A site built from the exposed sides of helices poses a mixed chemical problem. On the chemoreceptor zinc-binding domain-containing protein from Betaproteobacteria, aliphatic side chains and tyrosine rings lay among arginines and small polar residues, so a binder had to cover nonpolar surface while accommodating groups that are costly to strip of water. Variants of a 65-residue minibinder were compared on this site. All structures and effects described here came from a structure prediction model, and binding was never measured.

Target sequence: MDKLVEIEEAIGKHATWMSHIREAVLEAPAGIDVESIRADDRCEFGQWLYASHWLPEERATEYYQDVRRVHAAFHDLAAKVAMLAASGRAVEAYTLLYGEYVTMSGRLAIALRAWQAALRRGD

Starting binder sequence: SKEKEEIRERFKQKVLKLKKEGLLPDEMVDELFEIVEIGKDESAEDLRKILSDLMKSIKNFIDKQ

The two are predicted to dock like this:
Amino acid sequence: MDKLVEIEEAIGKHATWMSHIREAVLEAPAGIDVESIRADDRCEFGQWLYASHWLPEERATEYYQDVRRVHAAFHDLAAKVAMLAASGRAVEAYTLLYGEYVTMSGRLAIALRAWQAALRRGD
Amino acid sequence: SKEKEEIRERFKQKVLKLKKEGLLPDEMVDELFEIVEIGKDESAEDLRKILSDLMKSIKNFIDKQ
């Protein structure tokens, strides 16, 4: 089982996605599809998280569910930043980006590393 | 300006101290260093306020973990 490797890859892919969203919001907000950003199952990380190869008992763990919840909340937050930017409310978008957005990315990183640690322990 | 560069550098040193204490994920530190370099025509006073508010958010993140 290479789930540890998969999580490490997922961490990197999500960081790339976050960088792309940040750049789009700051540089080209008018063309943003806010609802495509809100959907937590279309990015590479979301496709991996919701893939059919997870067993029901794996999905039931507190680690999987914590990652799922934080990732979904992050997409909701990213959509709010995008909506503010696309509506010309740049100061509000920046305030959210420099605050809650970046701390949510930290919460996701912690959740993913806790999941890796649990897998190493055999939990 | 030089003043803004000093403000950014001081903020980065605070983040690095928190990282060395094991209080921040590496991924979050990388993002913070990218965000602090995002260029705008804000005044040094505005930048100081923005980074002060960001540091409060970081400390709240640490306290909740």

In the starting model, the binder's second helix formed salt bridges from E27 to target R113 and from E31 and E34 to target R22. Binder P25, M28, L32, I35 and I38 followed a track from target I110 past G106 and V102 to L26. From the third helix, I50 and L54 met target Y98, while F61 covered target T103, G106, R107 and I110. Each design was made from, and compared with, the best sequence so far, called the template.

The first design carried E31K, which was predicted to weaken binding. The glutamate had paired with target R22 and rested against target V102; with lysine, the binder could not be placed reliably. A likely reason was that an attraction to the arginine had become a repulsion.

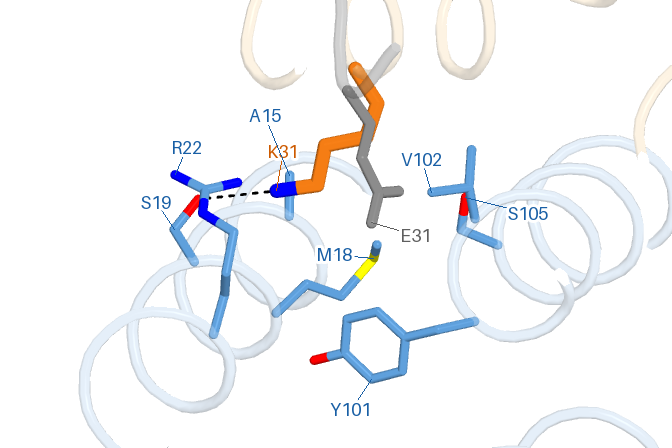
E31K is shown with the old side chain in gray, the new one in orange, and target residues including M18, R22 and V102 in blue. In every panel, a dashed line is a polar contact in that particular model; the discussion ignores those that don't recur across predictions.

With I35K, predicted affinity was lower. The isoleucine had fitted among target R22, Y98 and V102, and the variant had no dependable bound structure. Lysine probably suited this spot poorly because its charge would lie beside an arginine in otherwise largely nonpolar surroundings.

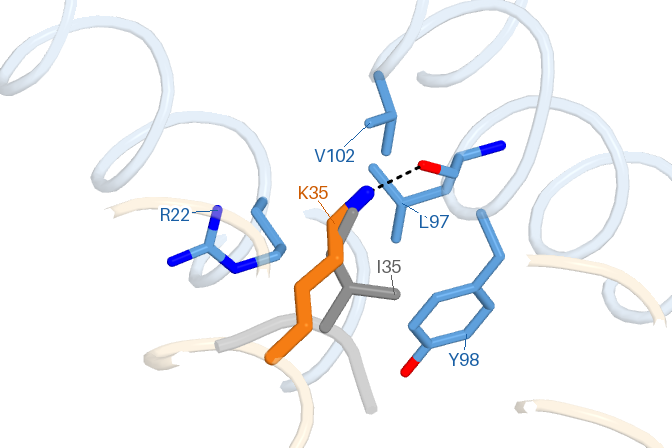
I35K is shown with target R22, L97, Y98 and V102.

The combination E34K/I35Q/G39I was predicted to strengthen binding greatly. Binder position 34 gave up its salt bridge to target R22, the lysine only grazing target A15, S19 and R22. Binder Q35 kept the packing of the isoleucine and added hydrogen bonds to target R22 and the backbone of target L97, as a neutral amide can do without bringing in a charge. In the binder's loop, I39 reached target Y98, where glycine had made no lasting contact, and binder E31 gained packing against target M18. The added contacts presumably outweighed the lost ion pair, although no single substitution could be credited. All three were carried into the new template.

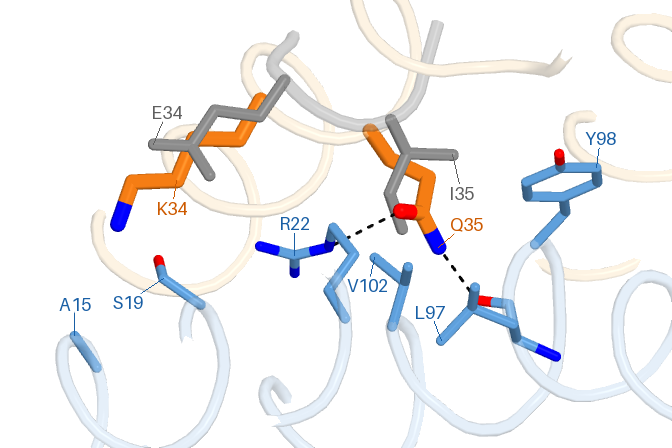
I35Q and E34K are shown with target A15, S19, R22, L97, Y98 and V102.

E27Q/E31I/F61L was expected to hurt badly. In the template, binder E27 and E31 had paired with target R113 and R22, and the ring of binder F61 had spanned the surface around target G106. The variant, which had no credible docking arrangement, lacked both charges and the ring, so the cost could not be divided among them.

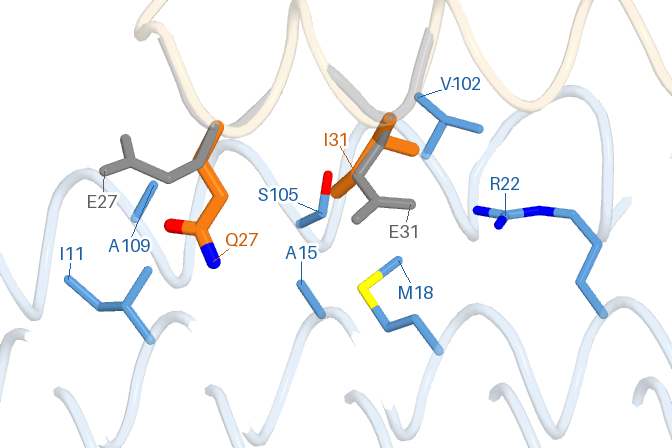
E27Q and E31I are laid onto the template's pose, near target I11, M18, R22 and A109.

For E27D/I38A/S57N, predicted affinity was much lower, and the binder's position became uncertain. Binder E27 had lain along target I11 and A109 while reaching target R113; aspartate kept the charge but was one methylene shorter. Alanine removed most of the side chain with which binder I38 had met target R22 and L26, whereas binder S57 had only brushed target T103. Lost reach and lost packing were both plausible causes.

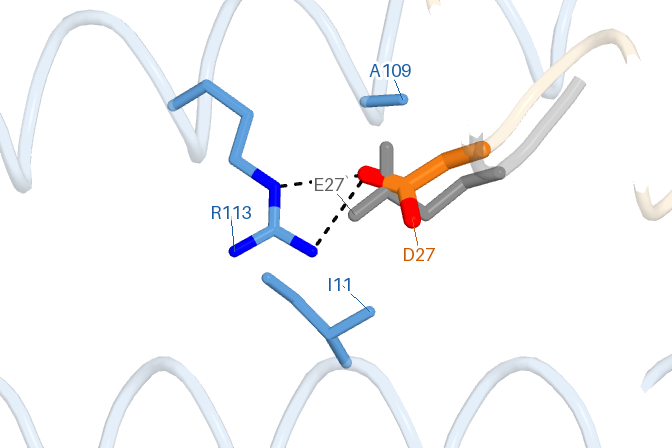
E27D is shown with target I11, A109 and R113.

The single substitution L47Q was predicted to diminish binding. Neither residue at this position in the binder's third helix made a persistent contact with the target, so the interface did not explain the result. The leucine may have helped stabilize the binder's own fold.

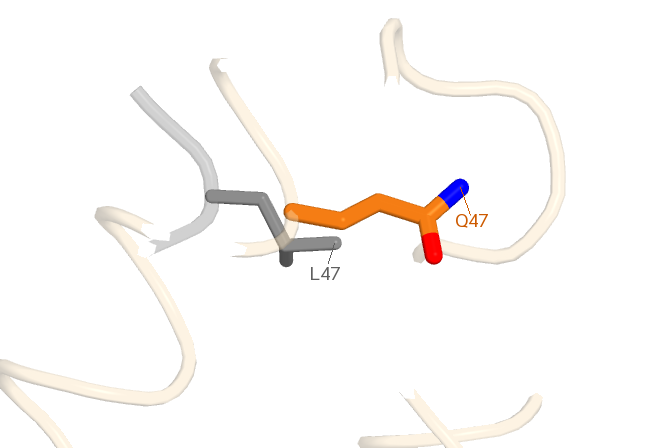
L47Q is shown, with no target residue near enough to be drawn.

I39M left predicted affinity about where it was. Methionine lay against target Y98 as isoleucine had, suggesting that this loop position could accept either a branched or a linear nonpolar side chain. The template kept I39.

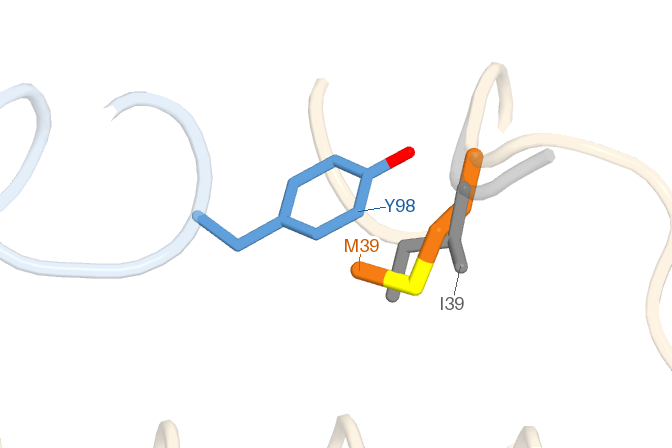
I39M is shown with target Y98.

The design P25M/M28V/K40I was predicted to weaken binding sharply and yielded no trustworthy complex. Binder P25 had sat on target G106, A109 and I110, with binder M28 nearby on target T103 and G106. Binder K40 had rested against target L26 and Y94, its backbone hydrogen bonded to target Y98. Losing proline's rigidity, shortening the methionine or introducing a branched residue into the loop could each have disturbed the fit, but their effects were not separated.

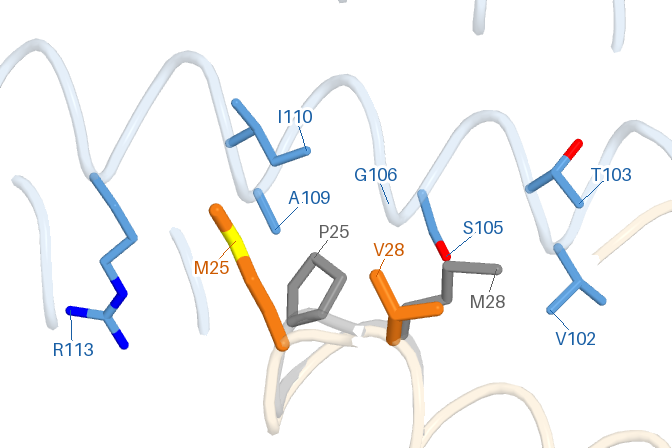
M28V and P25M are laid onto the template's pose, near target T103, G106, A109 and I110.

Q35I/I38A/I58Y was also expected to hurt considerably, and its placement was unresolved. Returning binder position 35 to isoleucine removed the amide that had bonded to target R22 and L97, while I38A cut back the side chain covering target R22 and L26. Binder I58 had made only glancing contact with target T103, where a bulky tyrosine might have been hard to accommodate. I38A had now appeared in two poorly ranked designs, though never alone.

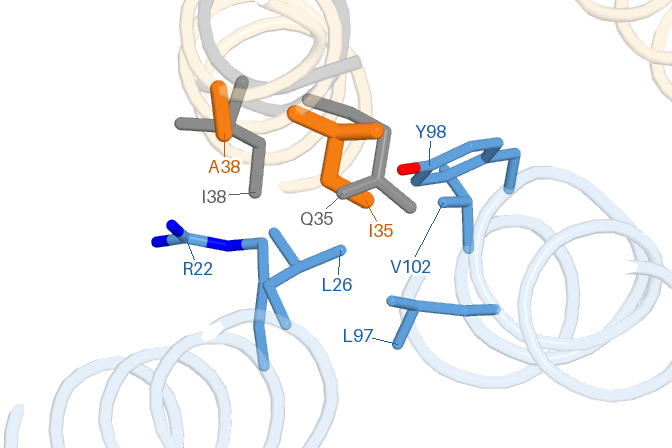
Q35I and I38A are shown with target R22, L26, L97, Y98 and V102.

With I38Y, predicted binding was essentially unchanged. The tyrosine covered target R22 and L26, as isoleucine had, and its backbone formed a hydrogen bond to target Y98. There appeared to be room for a ring, but the additional bond brought no evident advantage, and I38 was retained.

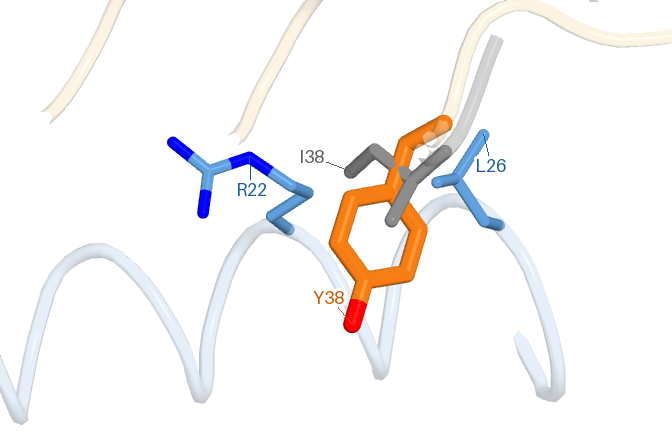
I38Y is shown with target R22 and L26.

Q35M was predicted to boost binding. Methionine kept the contacts with target Y98 and V102 while giving up those with target R22 and the hydrogen bond to the target L97 backbone. Binder K34 also came close to the like charge of target R22. One interpretation was that the glutamine's hydrogen bonds had done little more than repay the cost of dehydrating its amide, whereas a flexible thioether could settle against the ring and the valine at a smaller cost. M35 became part of the template.

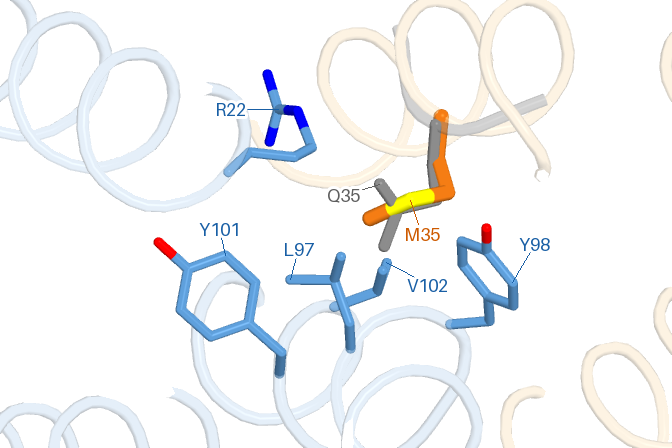
Q35M is shown with target R22, L97, Y98, Y101 and V102.

When E31K was made on this template, predicted affinity was far lower. The glutamate had bridged to target R22 and leaned on target M18, and its replacement again left no well-defined complex. With lysine already at binder position 34, the substitution would have confronted the arginine with two positive side chains where the starting binder had offered two negative ones.

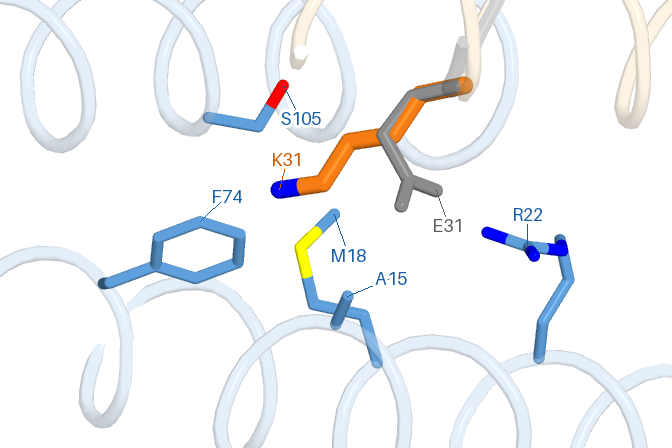
E31K is laid onto the template's pose, near target A15, M18, R22 and S105.

F61T was predicted to diminish binding severely, with no reliable placement of the binder. The phenylalanine had contacted target T103, G106, R107 and I110. A glycine leaves a shallow hollow on a helix, which a broad ring can cover while touching the neighboring turns. Threonine was probably too small and polar to do the same.

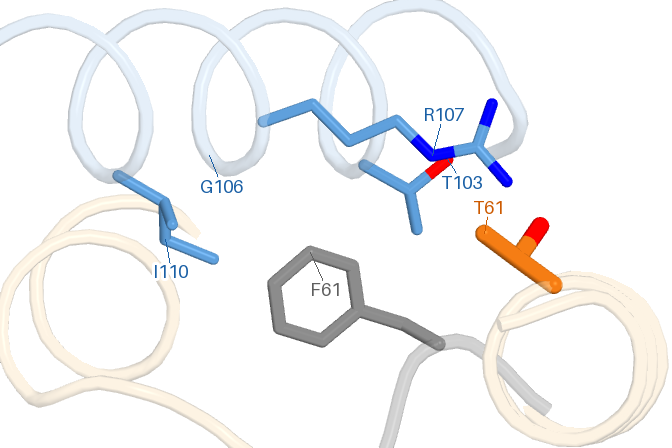
F61T is shown with target T103, G106, R107 and I110.

In the binder's third helix, I50N/L54N/I58V was expected to hurt greatly. Binder I50 had packed against target Y98, but in this template L54 only skimmed target Y98 and G99, as I58 did target T103. The variant had no convincing bound arrangement. Because two of the old contacts were so light, the asparagines may also have acted by loosening the packing between the binder's own helices.

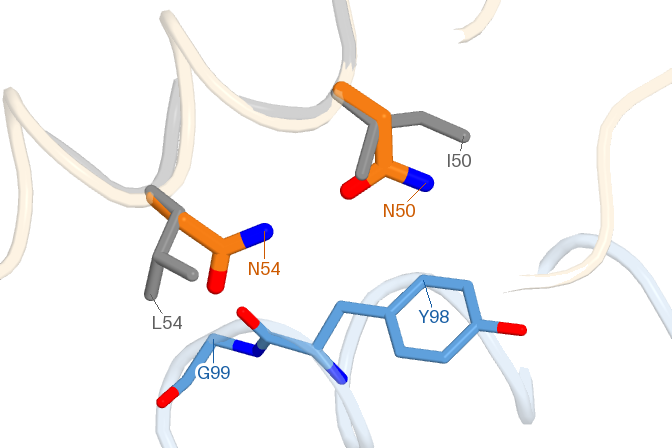
L54N and I50N are laid onto the template's pose, beside target Y98 and G99.

E31K/M35V/L51F was predicted to weaken binding. Here the binder adopted a different pose, in which V35 met target T95 in place of the target Y98 and V102 that methionine had covered. Binder K31 found no steady partner to replace target M18 and R22, and binder position 51 had no regular target contact before or after. The shift was consistent with loss of the salt bridge, although the other substitutions could have contributed.

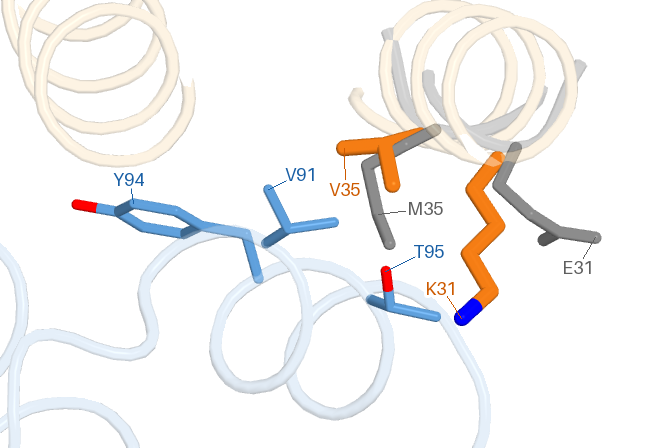
M35V and E31K are shown with the old binder laid onto the new pose, near target V91, Y94 and T95.

Predicted affinity for P25Y/I38W/I58L was much lower, and no clear binding mode emerged. Large aromatic residues replaced the proline on target G106, A109 and I110 and the isoleucine on target R22 and L26, while the change near target T103 was conservative. Tolerance of tyrosine at binder position 38 need not have extended to tryptophan, but loss of the proline was an equally possible cause.

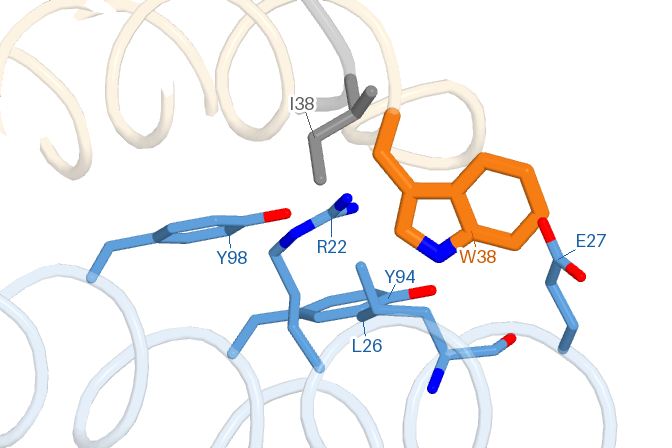
I38W is shown with target R22, L26, E27, Y94 and Y98.

L32F on its own was predicted to weaken binding markedly. The leucine had rested on target V102, and the phenylalanine variant could not be positioned with confidence. Since both residues were nonpolar, shape was the likelier explanation: a larger, rigid ring may have crowded the valine or the binder's neighboring side chains.

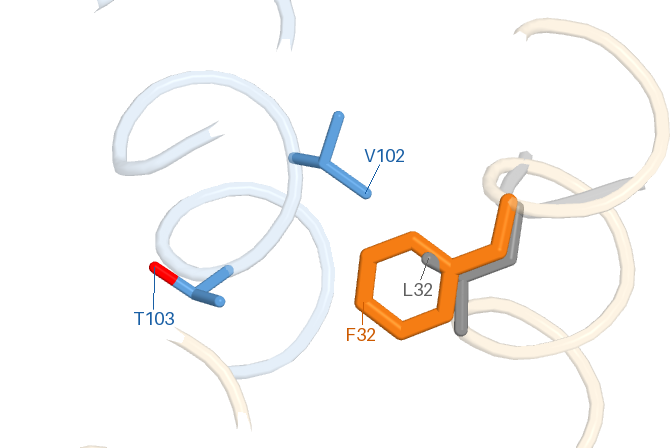
L32F is shown with target V102 and T103.

E31K/M35I/S57V was expected to hurt substantially and left the complex undetermined. It reversed the charge facing target R22, replaced the flexible methionine on target Y98 and V102 with a branched residue, and altered a marginal contact with target T103. E31K alone had caused a large predicted loss on the same template, so little could be inferred about its companions.

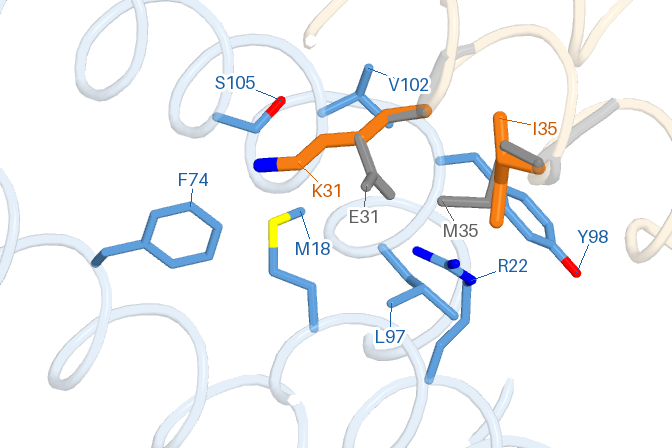
E31K and M35I are laid onto the template's pose, near target M18, R22, Y98 and V102.

The best design overall was the one obtained with Q35M. It differed from the start by E34K/I35M/G39I, had a confidently modelled interface, and was predicted to bind far more strongly.

Final binder sequence: SKEKEEIRERFKQKVLKLKKEGLLPDEMVDELFKMVEIIKDESAEDLRKILSDLMKSIKNFIDKQ

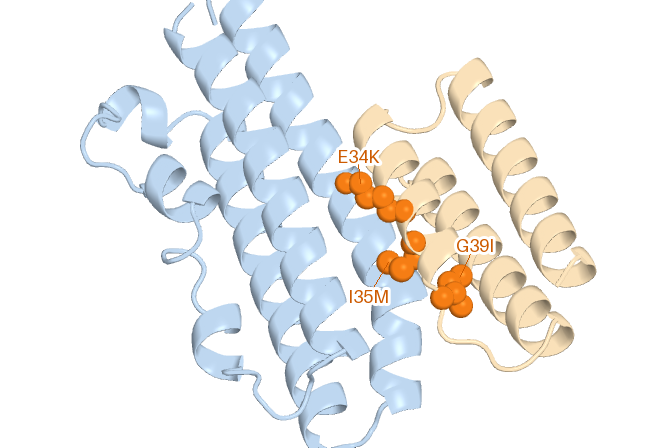
The whole final complex is shown with the target in pale blue, the binder in pale orange, and the side chains that differ from the start as orange spheres.

The predictions favored a closely fitted nonpolar surface along the target helix from Y98 to I110, bordered by acidic partners for the target's arginines. Single substitutions gave the clearest support for glutamate at binder position 31 opposite target R22, leucine at 32 on target V102, methionine at 35 against target Y98 and V102, and phenylalanine at 61 over target G106. There was more latitude at binder position 38, where isoleucine or tyrosine covered target R22 and L26, and at 39, where isoleucine or methionine met target Y98. Binder P25, E27, M28, K40 and I50 also belonged to the favored interface, with binder E27 paired to target R113 and binder K40 to target E27, although they were varied only in combination. The predictions argued against lysine at binder positions 31 and 35, a bulky ring at 32, a small polar residue at 61, and polar replacements for the third helix's aliphatic residues, even one that lay away from the target.